# Editing an antibody Fv against an EthD domain-containing protein

The target was an EthD domain-containing protein from Alphaproteobacteria.

Target sequence: MAHATLIVTCSGGTYFDRDHYVDVHLPLALACWQRHGLESASAYFPRDADATDVSVGIYRFRDEDALHAALASAETEAVMADVPRFTDATVSRIVGTPL

Starting Fv, numbered sequentially along each chain: VH: QVQLKESGPGLVAPSQSLSITCTVSGFSLSLYEVSWIRQPPGKGLEWLGVILVDDKKRYNSAFLSRLSISKDNSKSQVFLKMNSLQTDDTAIYYCVREKHLRFDVWGAGTTVTVSS VL: DVLMTQTPLSLPVSLGDQASISCRSSQSLLLLDIYNYLEWYLQKPGQSPQLLIYKATNRFSGVPDRFSGSGSGTDFTLKINRVEAEDLGLYYCFQLLHRTWTFGGGTKLEIK

Structure prediction before any mutation:
Amino acid sequence: MAHATLIVTCSGGTYFDRDHYVDVHLPLALACWQRHGLESASAYFPRDADATDVSVGIYRFRDEDALHAALASAETEAVMADVPRFTDATVSRIVGTPL
Amino acid sequence: QVQLKESGPGLVAPSQSLSITCTVSGFSLSLYEVSWIRQPPGKGLEWLGVILVDDKKRYNSAFLSRLSISKDNSKSQVFLKMNSLQTDDTAIYYCVREKHLRFDVWGAGTTVTVSS
Amino acid sequence: DVLMTQTPLSLPVSLGDQASISCRSSQSLLLLDIYNYLEWYLQKPGQSPQLLIYKATNRFSGVPDRFSGSGSGTDFTLKINRVEAEDLGLYYCFQLLHRTWTFGGGTKLEIK
Repeated sequence: MAHATLIVTCSGGTYFDRDHYVDVHLPLALACWQRHGLESASAYFPRDADATDVSVGIYRFRDEDALHAALASAETEAVMADVPRFTDATVSRIVGTPL
Repeated sequence: QVQLKESGPGLVAPSQSLSITCTVSGFSLSLYEVSWIRQPPGKGLEWLGVILVDDKKRYNSAFLSRLSISKDNSKSQVFLKMNSLQTDDTAIYYCVREKHLRFDVWGAGTTVTVSS
Repeated sequence: DVLMTQTPLSLPVSLGDQASISCRSSQSLLLLDIYNYLEWYLQKPGQSPQLLIYKATNRFSGVPDRFSGSGSGTDFTLKINRVEAEDLGLYYCFQLLHRTWTFGGGTKLEIK
């Protein structure tokens, strides 16, 4: 059974509230998706001044079926409703499997 | 039972400030956000801003320099203040309850007329 | 700011007709391929607006099933299967993704 990781990258936009993302959004995602196999959620922010204020969110799930169930769940409504609270950036995602 | 009620000055002279109080009942401001929306006569709806449960605010970019939203959870009140009123600020002003981006309960609105 | 364009501006109908209102956004309202930040509101004559549809397609509690929302990204439609007298008024689409949240210009549903 291979773990699945949702990698969410935010780029551009006019604002990104890092404190809200770390202190509110990630705990919200854990509370909503833990029942769907979310094991951890963490954030990374660029250190270099020439990077746009891009964030990377790392969401580790038990397996790929768990990730798909989480994204399709009713609980996802609360997670997505929180996004405009901290950013208007372009959001992209990658689903990855660690070796 | 869930209600929002706006109370404002009615008539205001140009260049003056507007203050509107939204008194809420049947829900807690610690659990729901409140947005302010206005509707000029014969025109559409315009979102002005929101105050979040943690007191953070987001404002319509056109109003950043003259709009302030605040609240007092213990009094169940949300406050709108707008400076430097002009005649095109004449509108019905609504306070609106919000959770998860849904504006589910609206006040009846209060009409503000800006005229000399 | 995101421009929300509604068509038509005025929609005269007979009771029992099907009605269709279009909303187009100048920027995509779809995030992560799973969430459209688009809502529909009805303002009946002399009343405050009321929520009909959220997430582009979900009926809000108590909204009759003759109302349906469809579309994704930049193009959205509200349909009323069989118009009733209580459905008359102003319809607004509303985006809640981009910084300044913006309403469409409105569509007046009225009896011909």

All structures and outcomes described here were computed, and none was confirmed by experiment.

## Trial 1: VH R58Y

The edit VH R58Y changed a CDR-H2 arginine that lay against the target's Y15 and hydrogen-bonded to the backbone of its R85. Compared with the reference (the best design so far, here the starting Fv), it was predicted to be neutral and was not kept. Tyrosine preserved the hydrogen bond but lost Y15, suggesting that neither that contact nor the positive charge was essential.

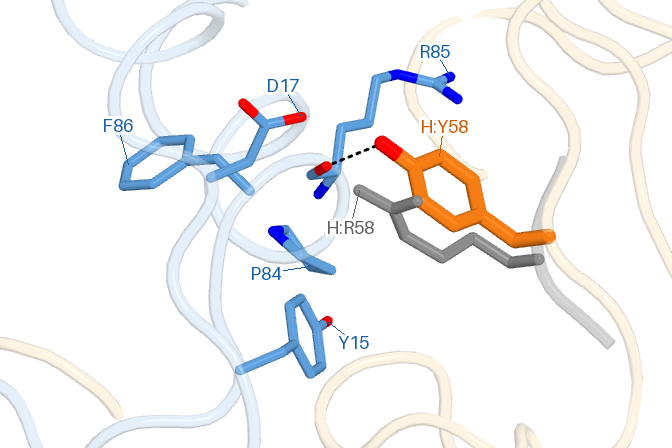
VH R58Y near the target's Y15 and R85, with the old side chain in gray, the new one in orange and target residues in blue. In every panel, a dashed line is a polar contact in that particular model; the discussion ignores those that don't recur across predictions.

## Trial 2: VH R58S and VH R102S

Serine replaced both VH R58, with its contacts to the target's Y15 and R85, and VH R102, a CDR-H3 residue that formed a salt bridge with the target's E77. The variant ranked far lower, so the reference stood. No reliable binding mode emerged. Serine is probably too short to reach these partners, but the two edits could not be judged separately.

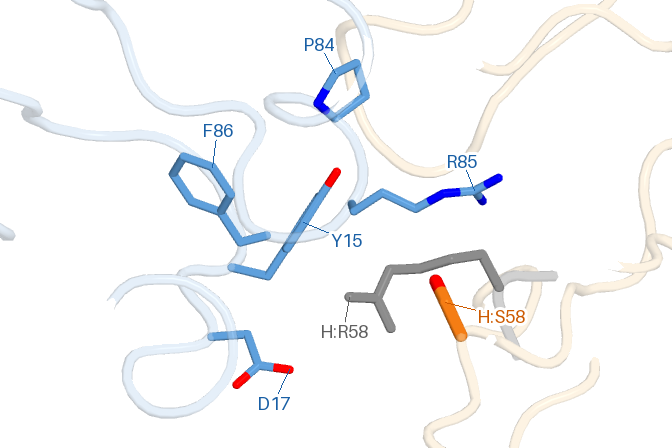
VH R58S with the target's Y15, D17 and R85.

## Trial 3: VH E98D and VH L101F

In CDR-H3, VH E98D shortened an acid paired with the target's R85, while VH L101F enlarged a leucine resting on the target's A81 and P84. Together they were predicted to be strongly deleterious and were dropped. The Fv could not be placed with confidence. Aspartate may have fallen short of R85, or the rigid ring may have crowded the helical surface.

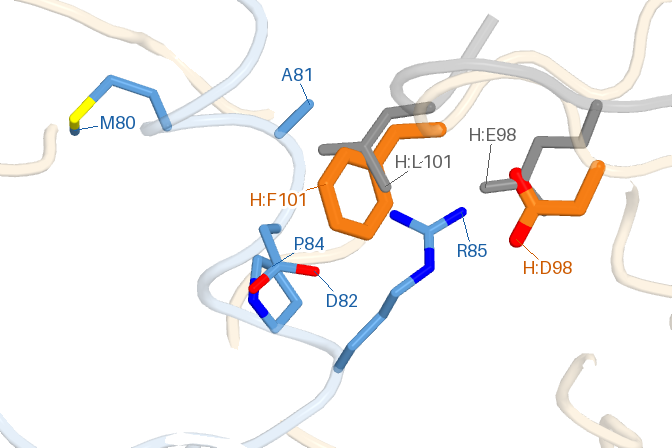
VH L101F and VH E98D beside the target's A81, P84 and R85.

## Trial 4: VL R99S

VL R99S removed a long CDR-L3 side chain that leaned on the target's Y15. The design ranked level with the reference, which stayed in place. Serine only grazed the target's T14 and D88, and VH R58 lost its hydrogen bond to the backbone of target R85. The arginine at VL 99 apparently contributed little on balance.

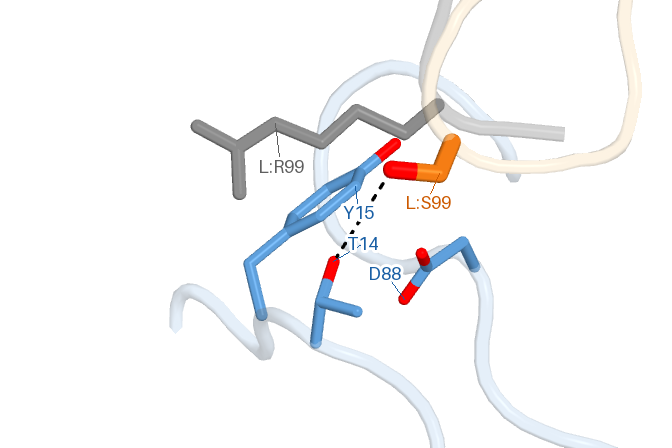
VL R99S near the target's T14, Y15 and D88.

## Trial 5: VL L32M and VL Y35H

Both edits fell in CDR-L1, where VL L32 contacted the target's M80, V91 and R93, and VL Y35 covered its E77 and M80. This Fv was predicted to bind much more weakly and was set aside. Its position on the target was uncertain. Flexible methionine or smaller, more polar histidine may have loosened the packing around target M80.

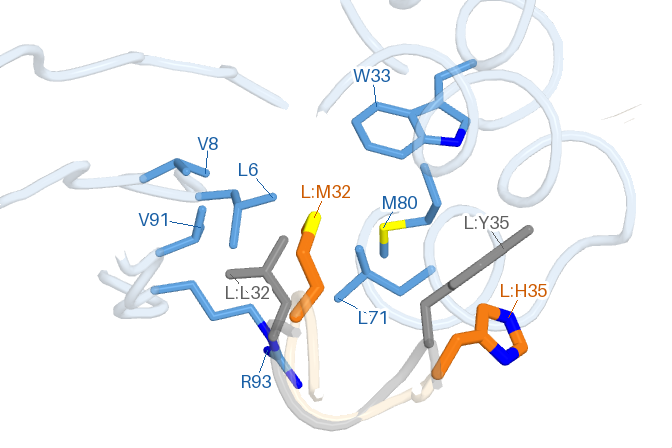
VL L32M and VL Y35H with target residues including L71, M80, V91 and R93.

## Trial 6: VL Y37H and VL R99N

VL Y37H altered a CDR-L1 tyrosine that hydrogen-bonded to the backbone of the target's M80 and pressed against M80 and P84. It came with VL R99N, beside the target's Y15. The pair ranked far lower and was discarded, with no dependable docked structure. Since VL 99 had tolerated serine, suspicion fell on the histidine, which lacks tyrosine's reach, though asparagine was not cleared.

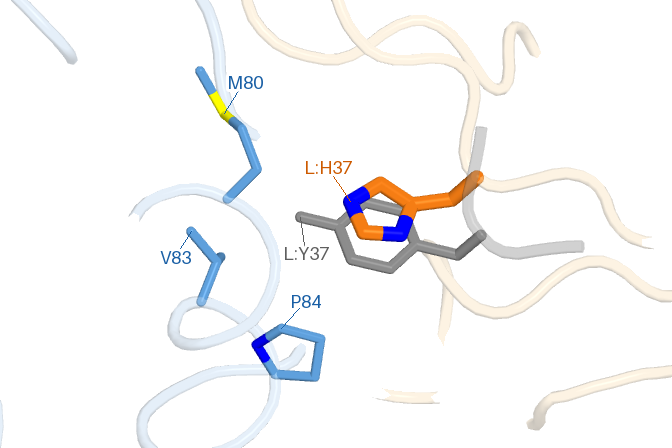
VL Y37H facing the target's M80, V83 and P84.

## Trial 7: VH R102Q and VL Y37R

VH R102Q took the charge from the partner of target E77, and VL Y37R put a charge in place of the ring on target M80 and P84. Much weaker binding was predicted, and the reference remained. The modelled complex was too uncertain to interpret. Losing a salt bridge and pushing a cation against nonpolar side chains were both plausible costs.

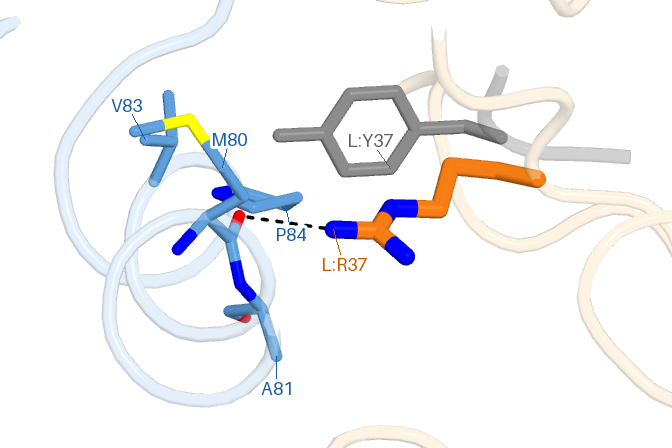
VL Y37R with the target's M80, A81, V83 and P84.

## Trial 8: VL Y35K

On its own, VL Y35K replaced the tyrosine lying across the target's E77 and M80. It was predicted to be strongly deleterious and was not adopted. No trustworthy arrangement of the complex was found. Although lysine might seem a natural partner for glutamate, the result suggested that this site depended on a broad aromatic face, which a thin, charged chain could not supply.

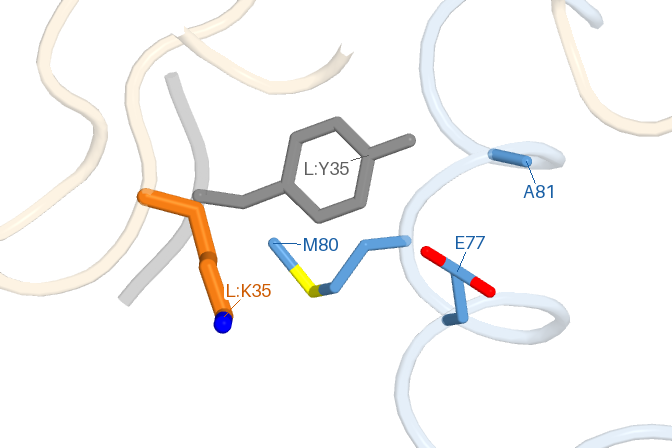
VL Y35K laid onto the reference's pose, near the target's E77, M80 and A81.

## Trial 9: VH R102K and VL L96I

VH R102K changed the cation paired with the target's E77, and VL L96I reshaped a CDR-L3 residue that only brushed the target's P84. The design ranked far lower, leaving the reference unchanged. Its binding mode was unresolved, and the contacts offered no clear explanation. Lysine lacks arginine's forked hydrogen-bonding group, while isoleucine branches nearer the backbone and could have disturbed the loop.

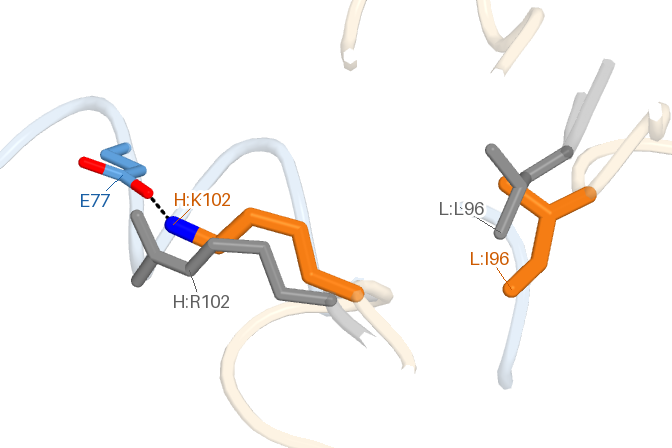
VH R102K and VL L96I, shown with the target's E77.

## Trial 10: VH R102N and VL Y37V

Shorter residues replaced VH R102, the partner of target E77, and VL Y37, which touched target M80 and P84. The resulting Fv was predicted to bind far more weakly and was not retained. It found no convincing position on the target. Asparagine cannot form a salt bridge, and valine has neither ring nor hydroxyl, so either loss could have been responsible.

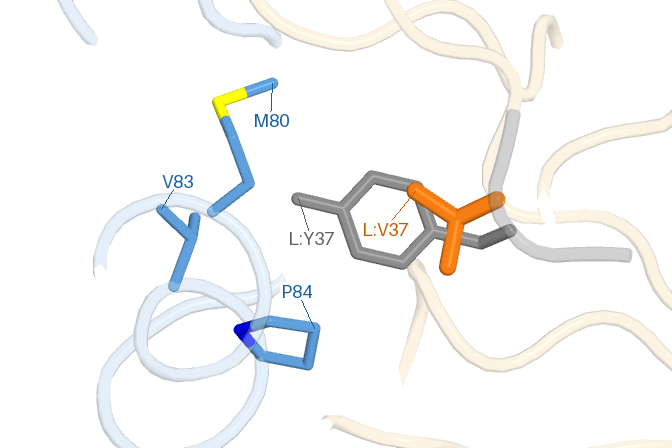
VL Y37V opposite the target's M80, V83 and P84.

## Trial 11: VL L32F and VL W101R

VL L32F enlarged the leucine on the target's M80, V91 and R93, while VL W101R replaced a CDR-L3 tryptophan that skimmed the target's P84 and R85. The combination was predicted to be neutral, so the reference held.

Phenylalanine kept leucine's contacts and also reached the target's L6, V8 and L71, and VH K56 settled against target D17. The new arginine made no lasting target contact, however, and target R85 lost its packing with VH E33 and its salt bridge with VH E98. Gains and losses may have cancelled, but neither edit was tested alone.

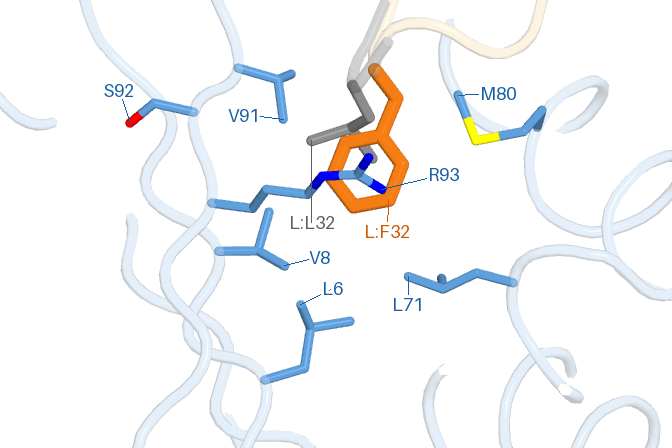
VL L32F among the target's L6, V8, L71, M80, V91 and R93.

## Trial 12: VH L101G

VH L101G stripped away the side chain that sat on the target's A81 and P84. The variant ranked lower and was dropped. Glycine made only marginal contact with target R85. Elsewhere, VH K56 packed against target D17, VH R58 formed a salt bridge with it, and VL W101 moved onto target P84. These gains apparently could not replace leucine's nonpolar fit, and glycine may also have loosened CDR-H3.

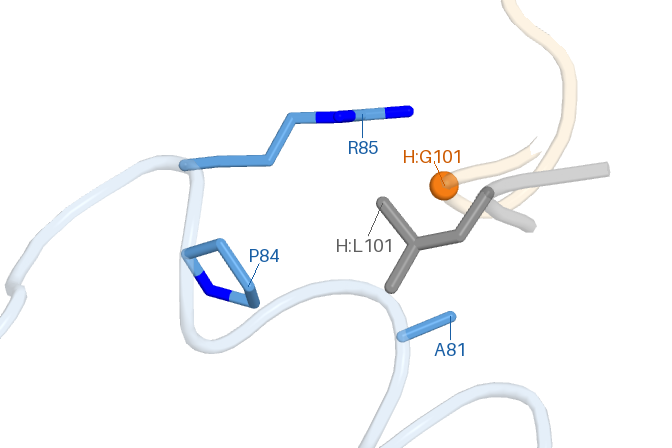
VH L101G beside the target's A81, P84 and R85.

## Trial 13: VL Y37F and VL R99Y

VL Y37F removed the hydroxyl from the tyrosine hydrogen-bonded to the backbone of target M80, and VL R99Y set a ring in place of the arginine on target Y15. The prediction was for much weaker binding, and neither edit was kept. No well-defined complex emerged. Phenylalanine preserves the ring, so the missing hydrogen bond was a plausible cause, though crowding at VL 99 could not be excluded.

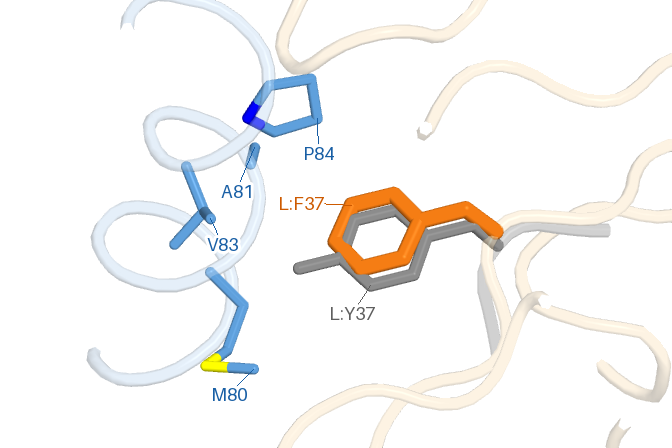
VL Y37F near the target's M80, A81, V83 and P84.

## Trial 14: VH H100M

VH H100M replaced a CDR-H3 histidine that rested on the target's A78 and A81. This design was predicted to bind more tightly and became the reference. Methionine retained both alanine contacts and extended to the target's E77. Alanines leave a shallow, nonpolar patch on a helix, and a flexible hydrophobic chain probably matched it better than a polar ring did.

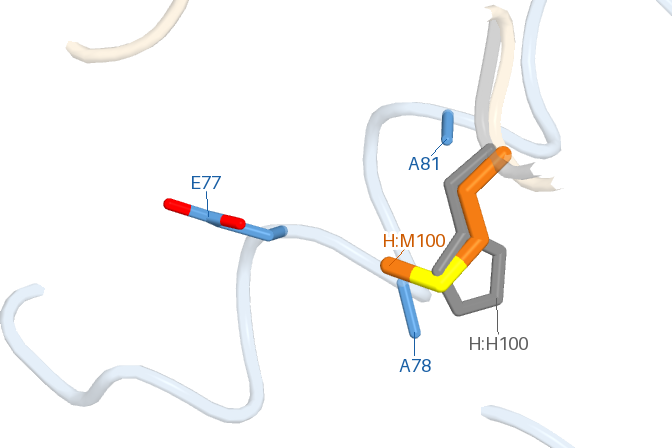
VH H100M against the target's E77, A78 and A81.

## Trial 15: VH E33D and VL R99T

VH E33D shortened a CDR-H1 acid that both packed against and formed a salt bridge with the target's R85. VL R99T replaced an arginine that, in the current reference, lay on the target's T14 and D88. The pair ranked higher and was carried forward with VH H100M.

Aspartate kept the salt bridge without the packing, and threonine nestled against target D88 and hydrogen-bonded to it. The backbone of VL L32 gained a hydrogen bond to target R93, while VH L52, VL L31 and VL K55 lost contact with target R85, V83 and E77, respectively. The new hydrogen bonds may have outweighed those losses, but the credit could not be divided between the edits.

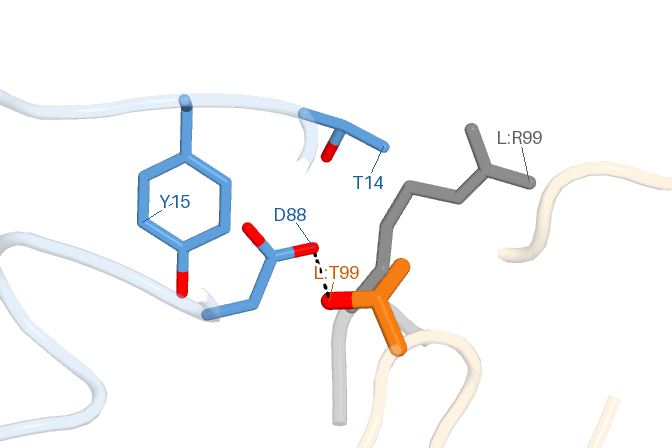
VL R99T with the target's T14, Y15 and D88.

## Trial 16: VL H98K and VL T99L

In CDR-L3, VL H98K changed a histidine with no persistent target contact, and VL T99L replaced the threonine that touched and hydrogen-bonded to the target's D88. Together they were predicted to be beneficial, and both joined the reference.

Lysine hydrogen-bonded to the backbone of target D88. Leucine lay against target Y15 while its own backbone hydrogen-bonded to D88, and VL L31 regained target V83. The loop thus seemed to combine polar anchoring with nonpolar packing, although neither edit's share was isolated.

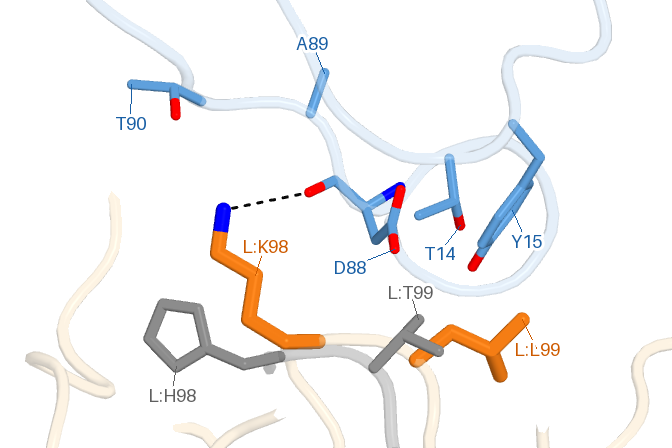
VL T99L and VL H98K near the target's Y15, D88 and A89.

## The resulting design

The best design came from trial 16 and carried VH E33D, VH H100M, VL H98K and VL R99L, the last by way of threonine. It ranked far higher than the starting Fv, and its interface was predicted with confidence.

Final sequences: VH: QVQLKESGPGLVAPSQSLSITCTVSGFSLSLYDVSWIRQPPGKGLEWLGVILVDDKKRYNSAFLSRLSISKDNSKSQVFLKMNSLQTDDTAIYYCVREKMLRFDVWGAGTTVTVSS VL: DVLMTQTPLSLPVSLGDQASISCRSSQSLLLLDIYNYLEWYLQKPGQSPQLLIYKATNRFSGVPDRFSGSGSGTDFTLKINRVEAEDLGLYYCFQLLKLTWTFGGGTKLEIK

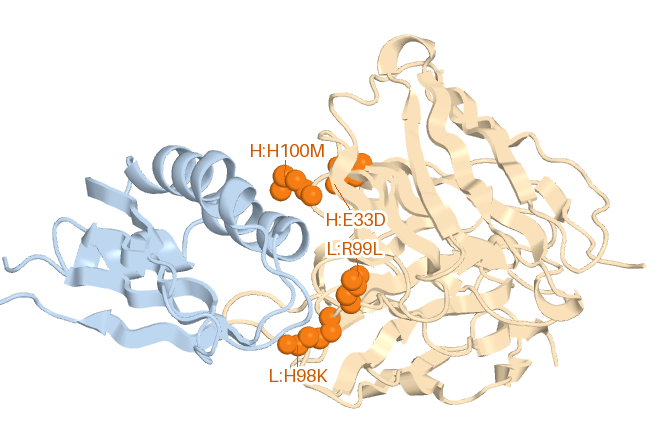
The whole final complex, with the target in pale blue, the Fv in pale orange and side chains that differ from the start as orange spheres.

## What this target wants from a binder

The predictions favored nonpolar and aromatic cover for the target's helical surface from E77 to P84. VL L31, L32, I34, Y35 and Y37 surrounded target M80, with the two leucines also reaching the strand at target V91. VH L101 covered target A81 and P84, and methionine was preferred to histidine at VH 100, beside target A78.

Around this patch, the favored design matched the target's charges: VH D33 for R85, VH R102 for E77, and VH K56 and R58 for D17. At the target's D88 loop, the predictions favored VL K98 together with VL L99, which supplied hydrogen bonds and packing against target Y15. VH 58 and VL 99 each tolerated some variation.

The clearest edits to avoid were VL Y35K and VH L101G, each predicted to weaken binding on its own. Every variant that replaced VL Y37 or VH R102 also ranked far lower. Those always carried a second edit, so the evidence was less direct, but it favored keeping both the tyrosine that bonded to the backbone of target M80 and the arginine that paired with target E77.